# Substitutions in a minibinder against a MarR family regulator

The target was a MarR family DNA-binding transcriptional regulator from Bacillota, or possibly one domain of it.

Target sequence: MHKKPTSCYCLKLRRTTGNLTRFYDKMLEPSEVTVSQYGLLLNISKAENGSLRELADMAELDRSTLARNIKPLIKKRLVCDTKADGARDSKLVLTRDGEKTLLQAAGLWSKAQEKIKEALGENGIIELEKMLKALEAL

Starting minibinder sequence: MDVVAESLVRDDLPDAQKNAAHNSAKRHLRDPLRSGDPSLSPEQRERLREKLEILARPPEELTQAEKRALAEEVLRDDRRRRAAQ

Predicted structure:
Amino acid sequence: MHKKPTSCYCLKLRRTTGNLTRFYDKMLEPSEVTVSQYGLLLNISKAENGSLRELADMAELDRSTLARNIKPLIKKRLVCDTKADGARDSKLVLTRDGEKTLLQAAGLWSKAQEKIKEALGENGIIELEKMLKALEAL
Amino acid sequence: MDVVAESLVRDDLPDAQKNAAHNSAKRHLRDPLRSGDPSLSPEQRERLREKLEILARPPEELTQAEKRALAEEVLRDDRRRRAAQ
């Protein structure tokens, strides 16, 4: 949909969200995780049990989507599943490399947050949050 | 674990990074107690419990002495786990 400006707010938001995600991913590049992967590592670090159910609830994703998103982190050895053989629920924990990556990514994420604040200003952030809350109430 | 221990004691880090280190330390020290790790002596188990009580408070409420004690325990427990491999 590359037509001249229609006032489709949904398409504008989707484009802006895509650009914003790309900006965060670029800022996080030295940590070698995306902003989405950083969020998963953070949730695992905060989790009480580390089960797929708990983590899916925290991320507001269904279990199958969460499981797919966790696989690359396990392959990178940032996360491991310490579930006993035959257990029904996963127990996901950060490895030592995962903890190191999380800390690095948190610092980079903080820099990305400051750039957004600089771009919008404090009043701009307040207005953005108001607009997002209004749209979520629809 | 050296990065986690350093991040626990530094005051010049962003809040997100301090909070991440705090959470990492809590999980690192909690896991061997929950699993019943046989390499822990009774004294080591009690020390871990004491540090987890400290970690129950947010980072901004901890003294520098408490932060140093947590960092030392994180490194001590990491060495214990490596030796038990």
């Amino acid at each position: 949909m590359h037509k001249k400006p229609t006032s489709c707010y949904c398409l504008k938001l989707r484009r802006t969200t895509g650009n914003l995600t790309r900006f965060y991913d670029k800022m996080l590049e030295p940590s070698e995780v995306t902003v989405s992967q950083y969020g998963l590592l953070l949730n695992i670090s905060k989790a009480e049990n580390g089960s797929l159910r708990e983590l899916a609830d925290m991320a507001e994703l269904d279990r199958s989507t969460l499981a797919r998103n966790i696989k690359p982190l396990i392959k990178k050895r940032l996360v491991c599943d310490t579930k006993a053989d035959g257990a029904r629920d996963s127990k996901l924990v950060l490895t030592r490399d995962g903890e190191k990556t999380l800390l690095q990514a948190a610092g980079l994420w903080s820099k990305a947050q400051e750039k957004i604040k600089e771009a919008l200003g404090e009043n701009g952030i307040i207005e953005l949050e108001k607009m997002l809350k209004a749209l979520e109430a629809l | 674990m050296d990065v986690v221990a350093e991040s626990l004691v530094r005051d010049d880090l962003p809040d997100a990074q301090k909070n991440a280190a705090h959470n990492s330390a809590k999980r690192h020290l909690r896991d061997p107690l929950r699993s019943g790790d046989p390499s822990l002596s009774p004294e080591q188990r009690e020390r871990l419990r004491e540090k987890l009580e400290i970690l129950a408070r947010p980072p901004e409420e901890l003294t520098q002495a408490e932060k140093r004690a947590l960092a030392e325990e994180v490194l001590r427990d990491d060495r214990r786990r490596r030796a038990a491999q």

Every structure and binding outcome described here was predicted by computation, and none was measured.

## Round 1: R30E

R30E was far inferior by the score to the starting design, which remained the template. Arg30, on the binder's second helix, had only grazed the target's loop residues Ala47 and Glu48, yet with glutamate there the complex could not be modelled with confidence. Charges act beyond direct contact, so the new carboxylate may have been repelled by Glu48.

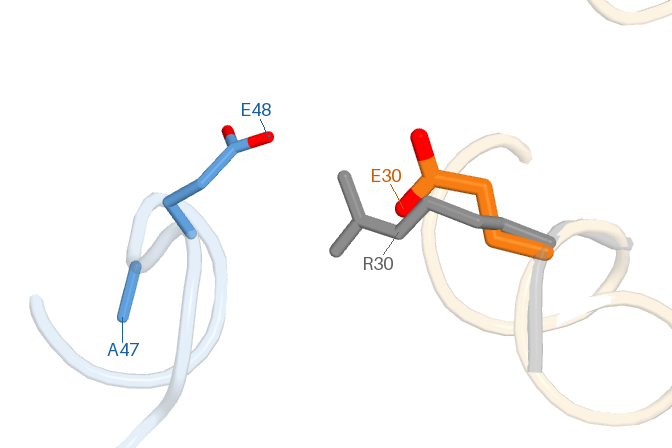
R30E laid onto the earlier design's pose near Ala47 and Glu48, with the old side chain gray, the new one orange and target residues blue. Each close-up shows one of several predicted models, with close polar atoms joined by dashes; the text follows the consensus of the predictions, so the two can differ.

## Round 2: A20S

A20S proved inferior to the template and was dropped. The binder's Ala20, also on the second helix, had rested against the target's Leu102; the serine variant had no reliable pose. A hydroxyl may be less comfortable than a methyl beside leucine, though no modelled contact could confirm this.

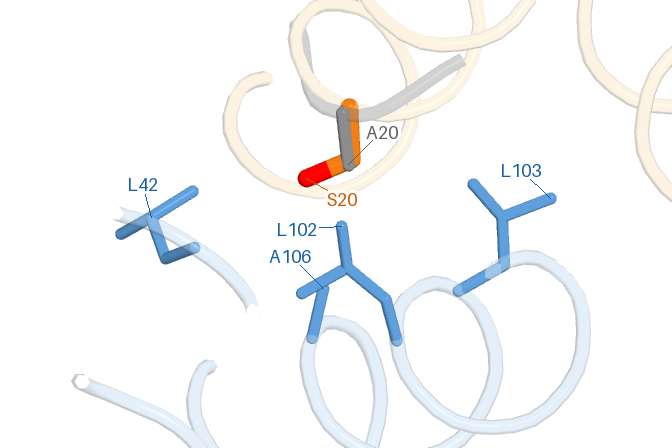
A20S with the target's Leu42, Leu102, Leu103 and Ala106.

## Round 3: H28R

By the score, H28R was far superior, and it became the template. His28, on the binder's second helix, had made no consistent contact. Arginine formed a salt bridge with the target's Glu99 and lay against Arg96, despite their shared positive charge. Its reach and its pairing with Glu99 probably outweighed that repulsion.

Elsewhere in the binder, Val4 moved from the target's Leu103 to Glu99, while Gln17 gained a hydrogen bond to the Leu103 backbone and packing against Ala106.

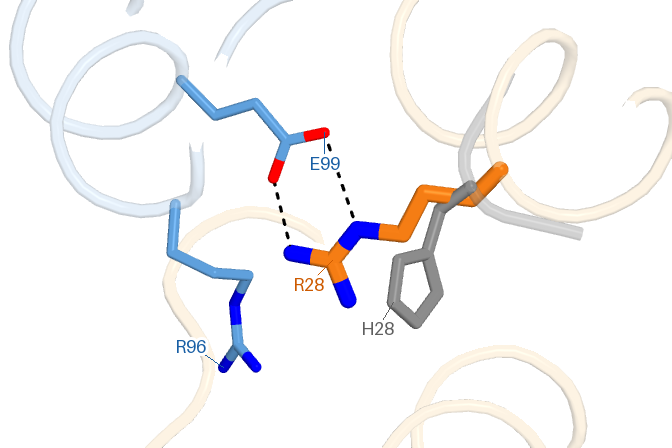
H28R with the target's Arg96 and Glu99.

## Round 4: S24D

S24D gave a far inferior design and was discarded. The binder's Ser24, one helical turn from Arg28, had lain against the target's Glu99. With aspartate, the binder's placement became uncertain. The likely cause was a negative charge set beside the very carboxylate that Arg28 engaged.

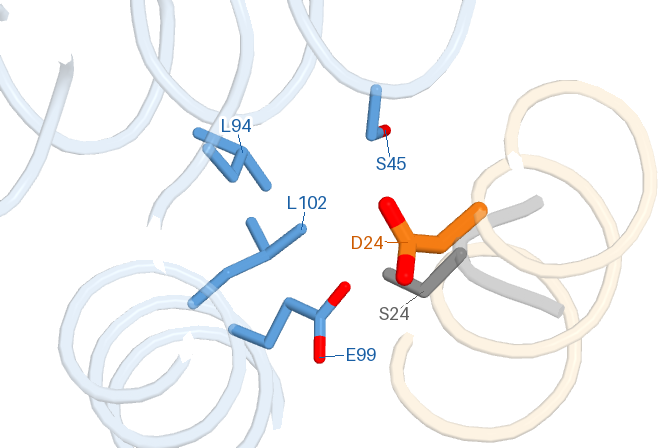
S24D with the target's Ser45, Leu94, Glu99 and Leu102.

## Round 5: R27L

R27L scored about level with the template and was not adopted. Arg27, on the binder's second helix, had hydrogen-bonded to the backbone of the target's Ile44. Leucine, whose side chain cannot form such a bond, only brushed Ile44 and Leu94. Meanwhile the binder's Ala20 gained contact with the target's Leu103, Arg28 packed against Glu99, and Asp31 formed a salt bridge with Lys91. Either these gains offset the loss, or the arginine had contributed little.

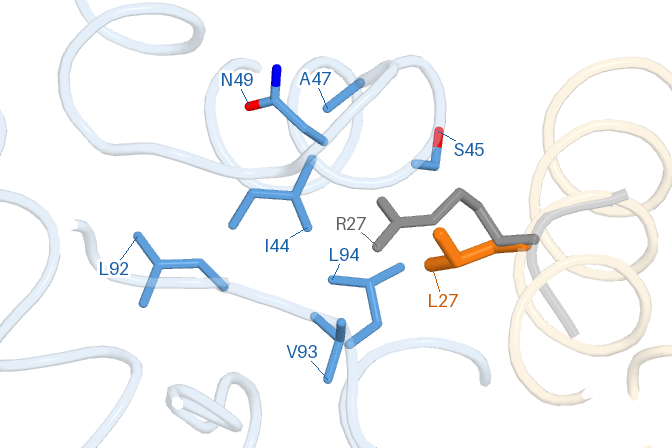
R27L with target residues including Ile44, Ser45, Ala47 and Leu94.

## Round 6: R28F

The R28F variant was far inferior by the score and was set aside. It removed the binder arginine that had bridged to the target's Glu99 and leaned on Arg96, and no dependable pose emerged. An aromatic ring can lie against arginine but cannot supply a salt bridge, which suggested that the pairing with Glu99 mattered.

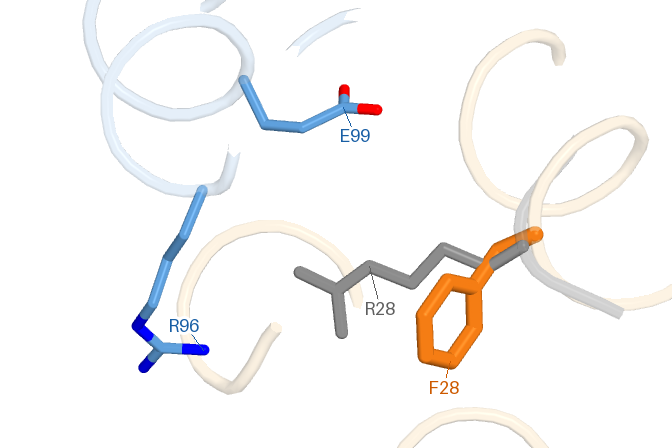
R28F with the target's Arg96 and Glu99.

## Round 7: R27Q

R27Q was superior by the score and joined H28R in the template. Where the binder's Arg27 had hydrogen-bonded to the target backbone at Ile44, glutamine bonded to the backbone of both Ile44 and Ser45 and packed against Ser45. Its shorter, neutral amide appeared well suited to the exposed backbone near the end of this target helix.

The Ala20 contact with the target's Leu103 and the Asp31 salt bridge to Lys91 also appeared. Both had accompanied R27L without any net benefit, so the glutamine's own contacts were the likelier explanation.

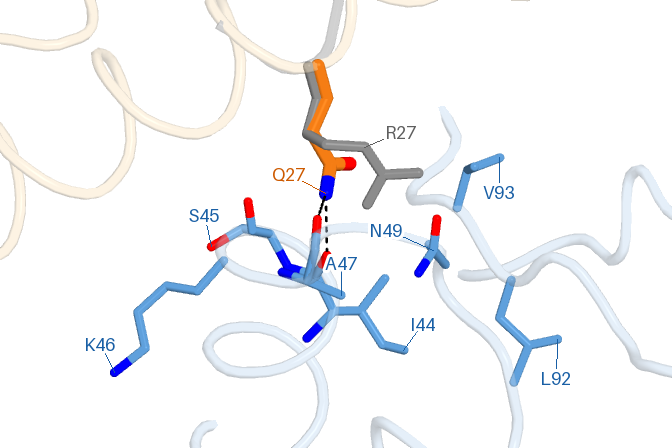
R27Q with target residues including Ile44, Ser45, Lys46 and Ala47.

## Round 8: S24L

S24L also yielded a superior design, and the template now carried H28R+R27Q+S24L. The binder's Ser24 had packed only against the target's Glu99; leucine kept that contact and extended to Leu102 and Leu103. Covering this nonpolar patch plausibly accounted for the gain, even though the binder's Ala16 lost contact with the target's Ala106, and Ala20 with Leu103.

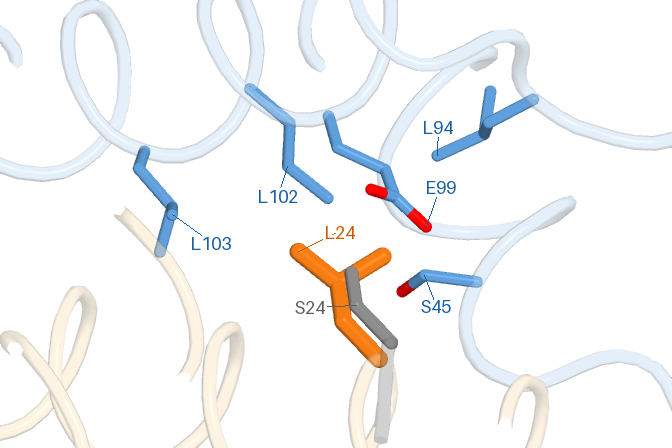
S24L with the target's Ser45, Leu94, Glu99, Leu102 and Leu103.

## Round 9: D31L

D31L left the score essentially unchanged, and the template kept its aspartate. Asp31, on the binder's second helix, had formed a salt bridge with Lys91 in a target loop, whereas leucine found no lasting partner. The ion pair thus seemed dispensable, as is common for salt bridges exposed to water.

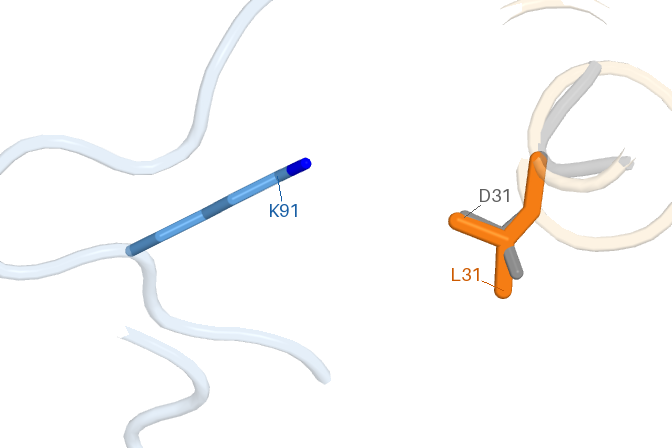
D31L with the target's Lys91.

## Round 10: R28F

On the current template, R28F was inferior and was not retained. This time a pose was obtained, in which the binder's Phe28 packed against the target's Arg96. The salt bridge to Glu99 was gone, as was the contact of the binder's Gln17 with Ala106. Keeping the packing and removing the repulsion from Arg96 apparently did not repay the lost ion pair. Gln27 and Leu24 may have made the penalty milder than in round 6.

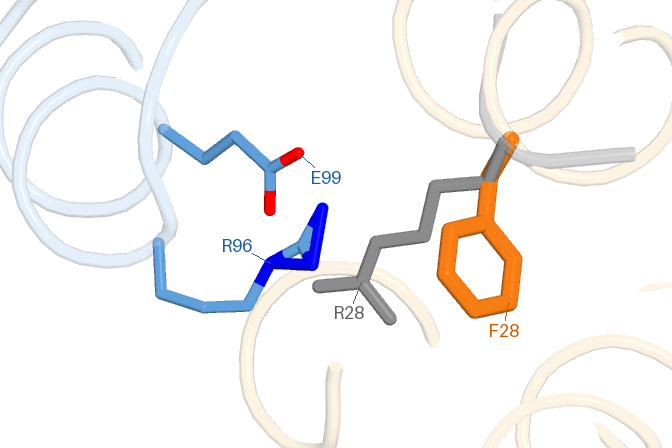
R28F with the target's Arg96 and Glu99.

## Round 11: R28D

R28D came out far inferior, leaving the template as it was. The binder lost its arginine contacts with the target's Arg96 and Glu99, and could no longer be placed with confidence. Aspartate might in principle have paired with Arg96, but it is short and shares the charge of Glu99. Together with the histidine and phenylalanine results, this pointed to a preference for a long, positive side chain.

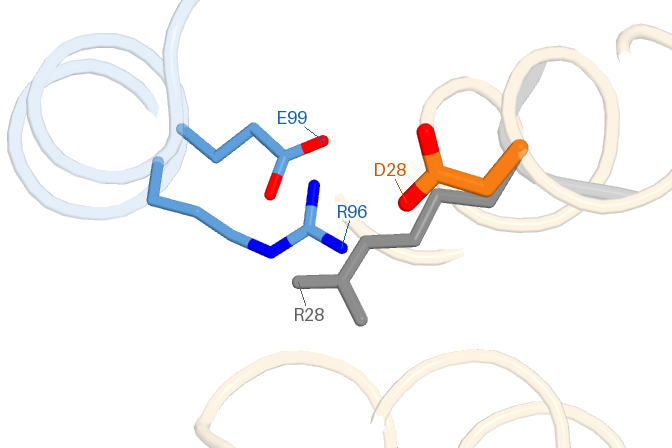
R28D laid onto the earlier design's pose near the target's Arg96 and Glu99.

## Round 12: L24R

By the score, L24R was far inferior and was not carried forward. The binder's Leu24 had covered the target's Glu99, Leu102 and Leu103. Arginine formed a salt bridge with Glu99, packed against it and Leu94, and hydrogen-bonded to the Leu94 backbone, but gave up Leu102 and Leu103.

Other binder contacts shifted too. Gln27 lost its bond to the Ser45 backbone, Gln17 left Ala106, Asn23 moved from Ser45 to Lys46, and both Val3 and the negatively charged Asp2 approached Glu99. The new polar contacts seemingly could not compensate for the uncovered leucines and this rearrangement.

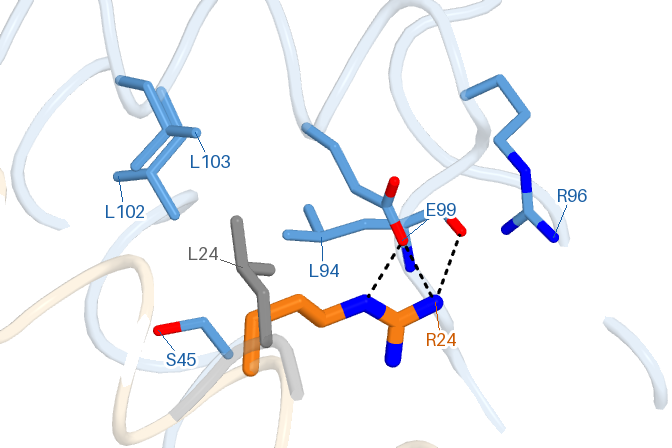
L24R with target residues including Leu94, Glu99, Leu102 and Leu103.

## Round 13: A20S

This time A20S was roughly equivalent to the template, which retained alanine. The binder's Ser20 packed against the target's Leu102 just as Ala20 had. The contrast with round 2 suggested that an interface better supported elsewhere could tolerate a small polar group here.

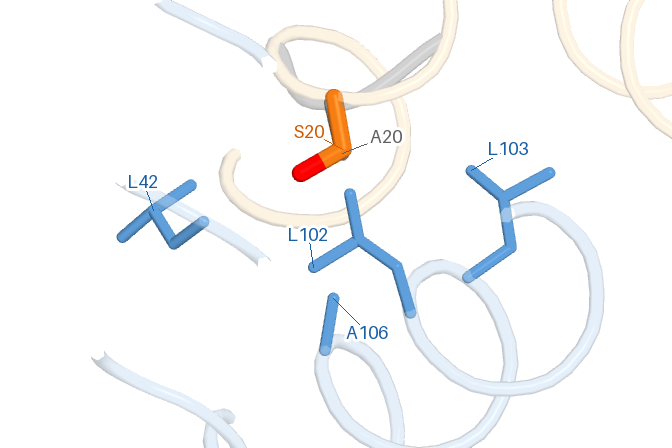
A20S with the target's Leu42, Leu102, Leu103 and Ala106.

## Round 14: N23A

N23A made no appreciable difference to the score and was not taken up. Asn23, on the binder's second helix, had packed against the target's Ser45. Alanine preserved that contact, and the neighbouring Leu24 also reached Ser45. The asparagine's amide therefore appeared unnecessary.

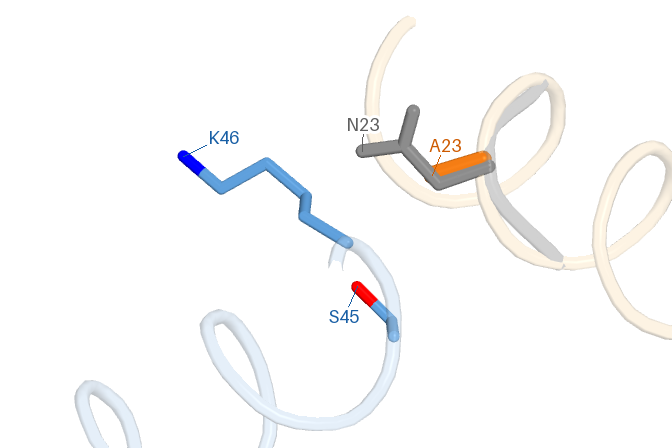
N23A with the target's Ser45 and Lys46.

## Round 15: P14A

P14A scored on a par with the template, so proline stayed. Pro14, in the binder loop preceding the second helix, had rested on the target's Ser110, which alanine scarcely reached. Neither this contact nor the rigidity of proline seemed to add much.

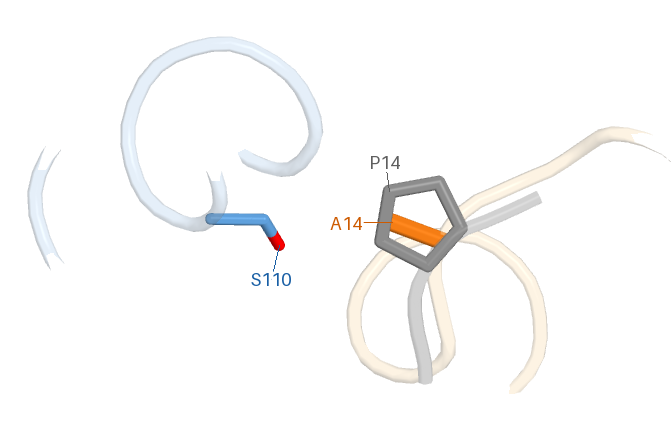
P14A with the target's Ser110.

## Round 16: A20L

A20L was inferior by the score and was rejected. The binder's Ala20 had contacted the target's Leu102, and leucine touched both Leu102 and Leu103. However, the binder's Leu24 lost Leu102, Asn23 lost Ser45, and Gln27 lost its hydrogen bond to the Ile44 backbone. The extra bulk probably kept the helix from seating closely, disturbing contacts as far as two turns away.

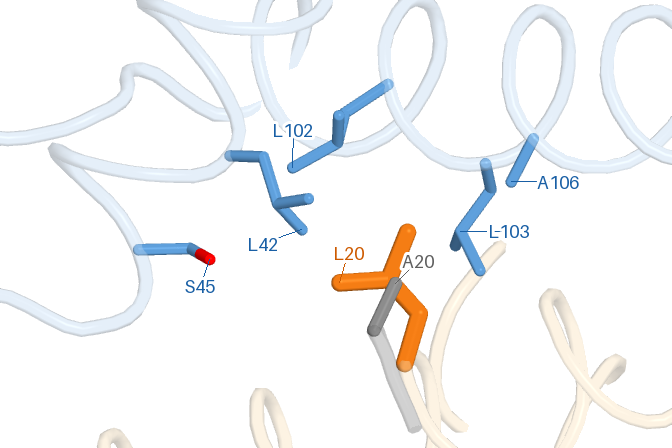
A20L with the target's Leu42, Ser45, Leu102, Leu103 and Ala106.

## The final design

The best design overall was the round 8 template, S24L+R27Q+H28R. It was far superior to the starting design by the score, and its interface was predicted with confidence.

Final sequence: MDVVAESLVRDDLPDAQKNAAHNLAKQRLRDPLRSGDPSLSPEQRERLREKLEILARPPEELTQAEKRALAEEVLRDDRRRRAAQ

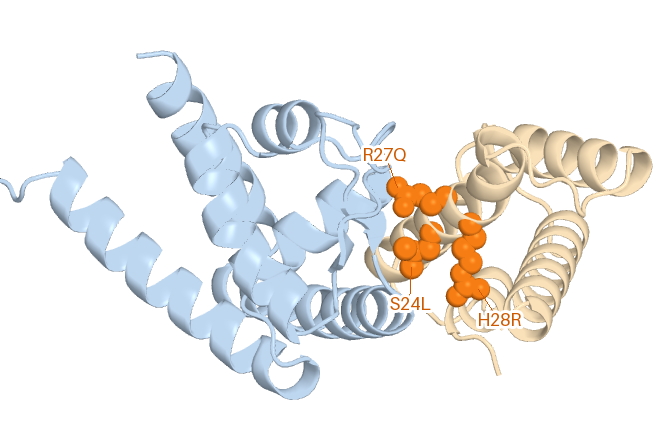
The final complex, with the target pale blue, the binder pale orange and the side chains that differ from the start as orange spheres.

## What the target wants from a binder

The predictions favored a binder whose second helix carried the interface through positions 24, 27 and 28. At 24, they favored leucine, a nonpolar side chain covering the target's Leu102 and Leu103. At 27, they favored glutamine, an amide able to bond to the target backbone around Ile44 and Ser45. At 28, they favored arginine, long and positive enough to pair with Glu99.

Binder position 20 was best kept small against Leu102. Arginine was also worth keeping at 30, where in the final model it hydrogen-bonded to the target's Ala47 backbone and formed a salt bridge with Glu48. Positions 14, 23 and 31 tolerated the single substitution tried at each.

The predictions disfavored acidic side chains at binder positions 24, 28 and 30, all near target glutamates, along with phenylalanine at 28, arginine at 24 and leucine at 20. An added contact was of no predicted benefit when it came at the expense of the packing and backbone hydrogen bonds along the helix.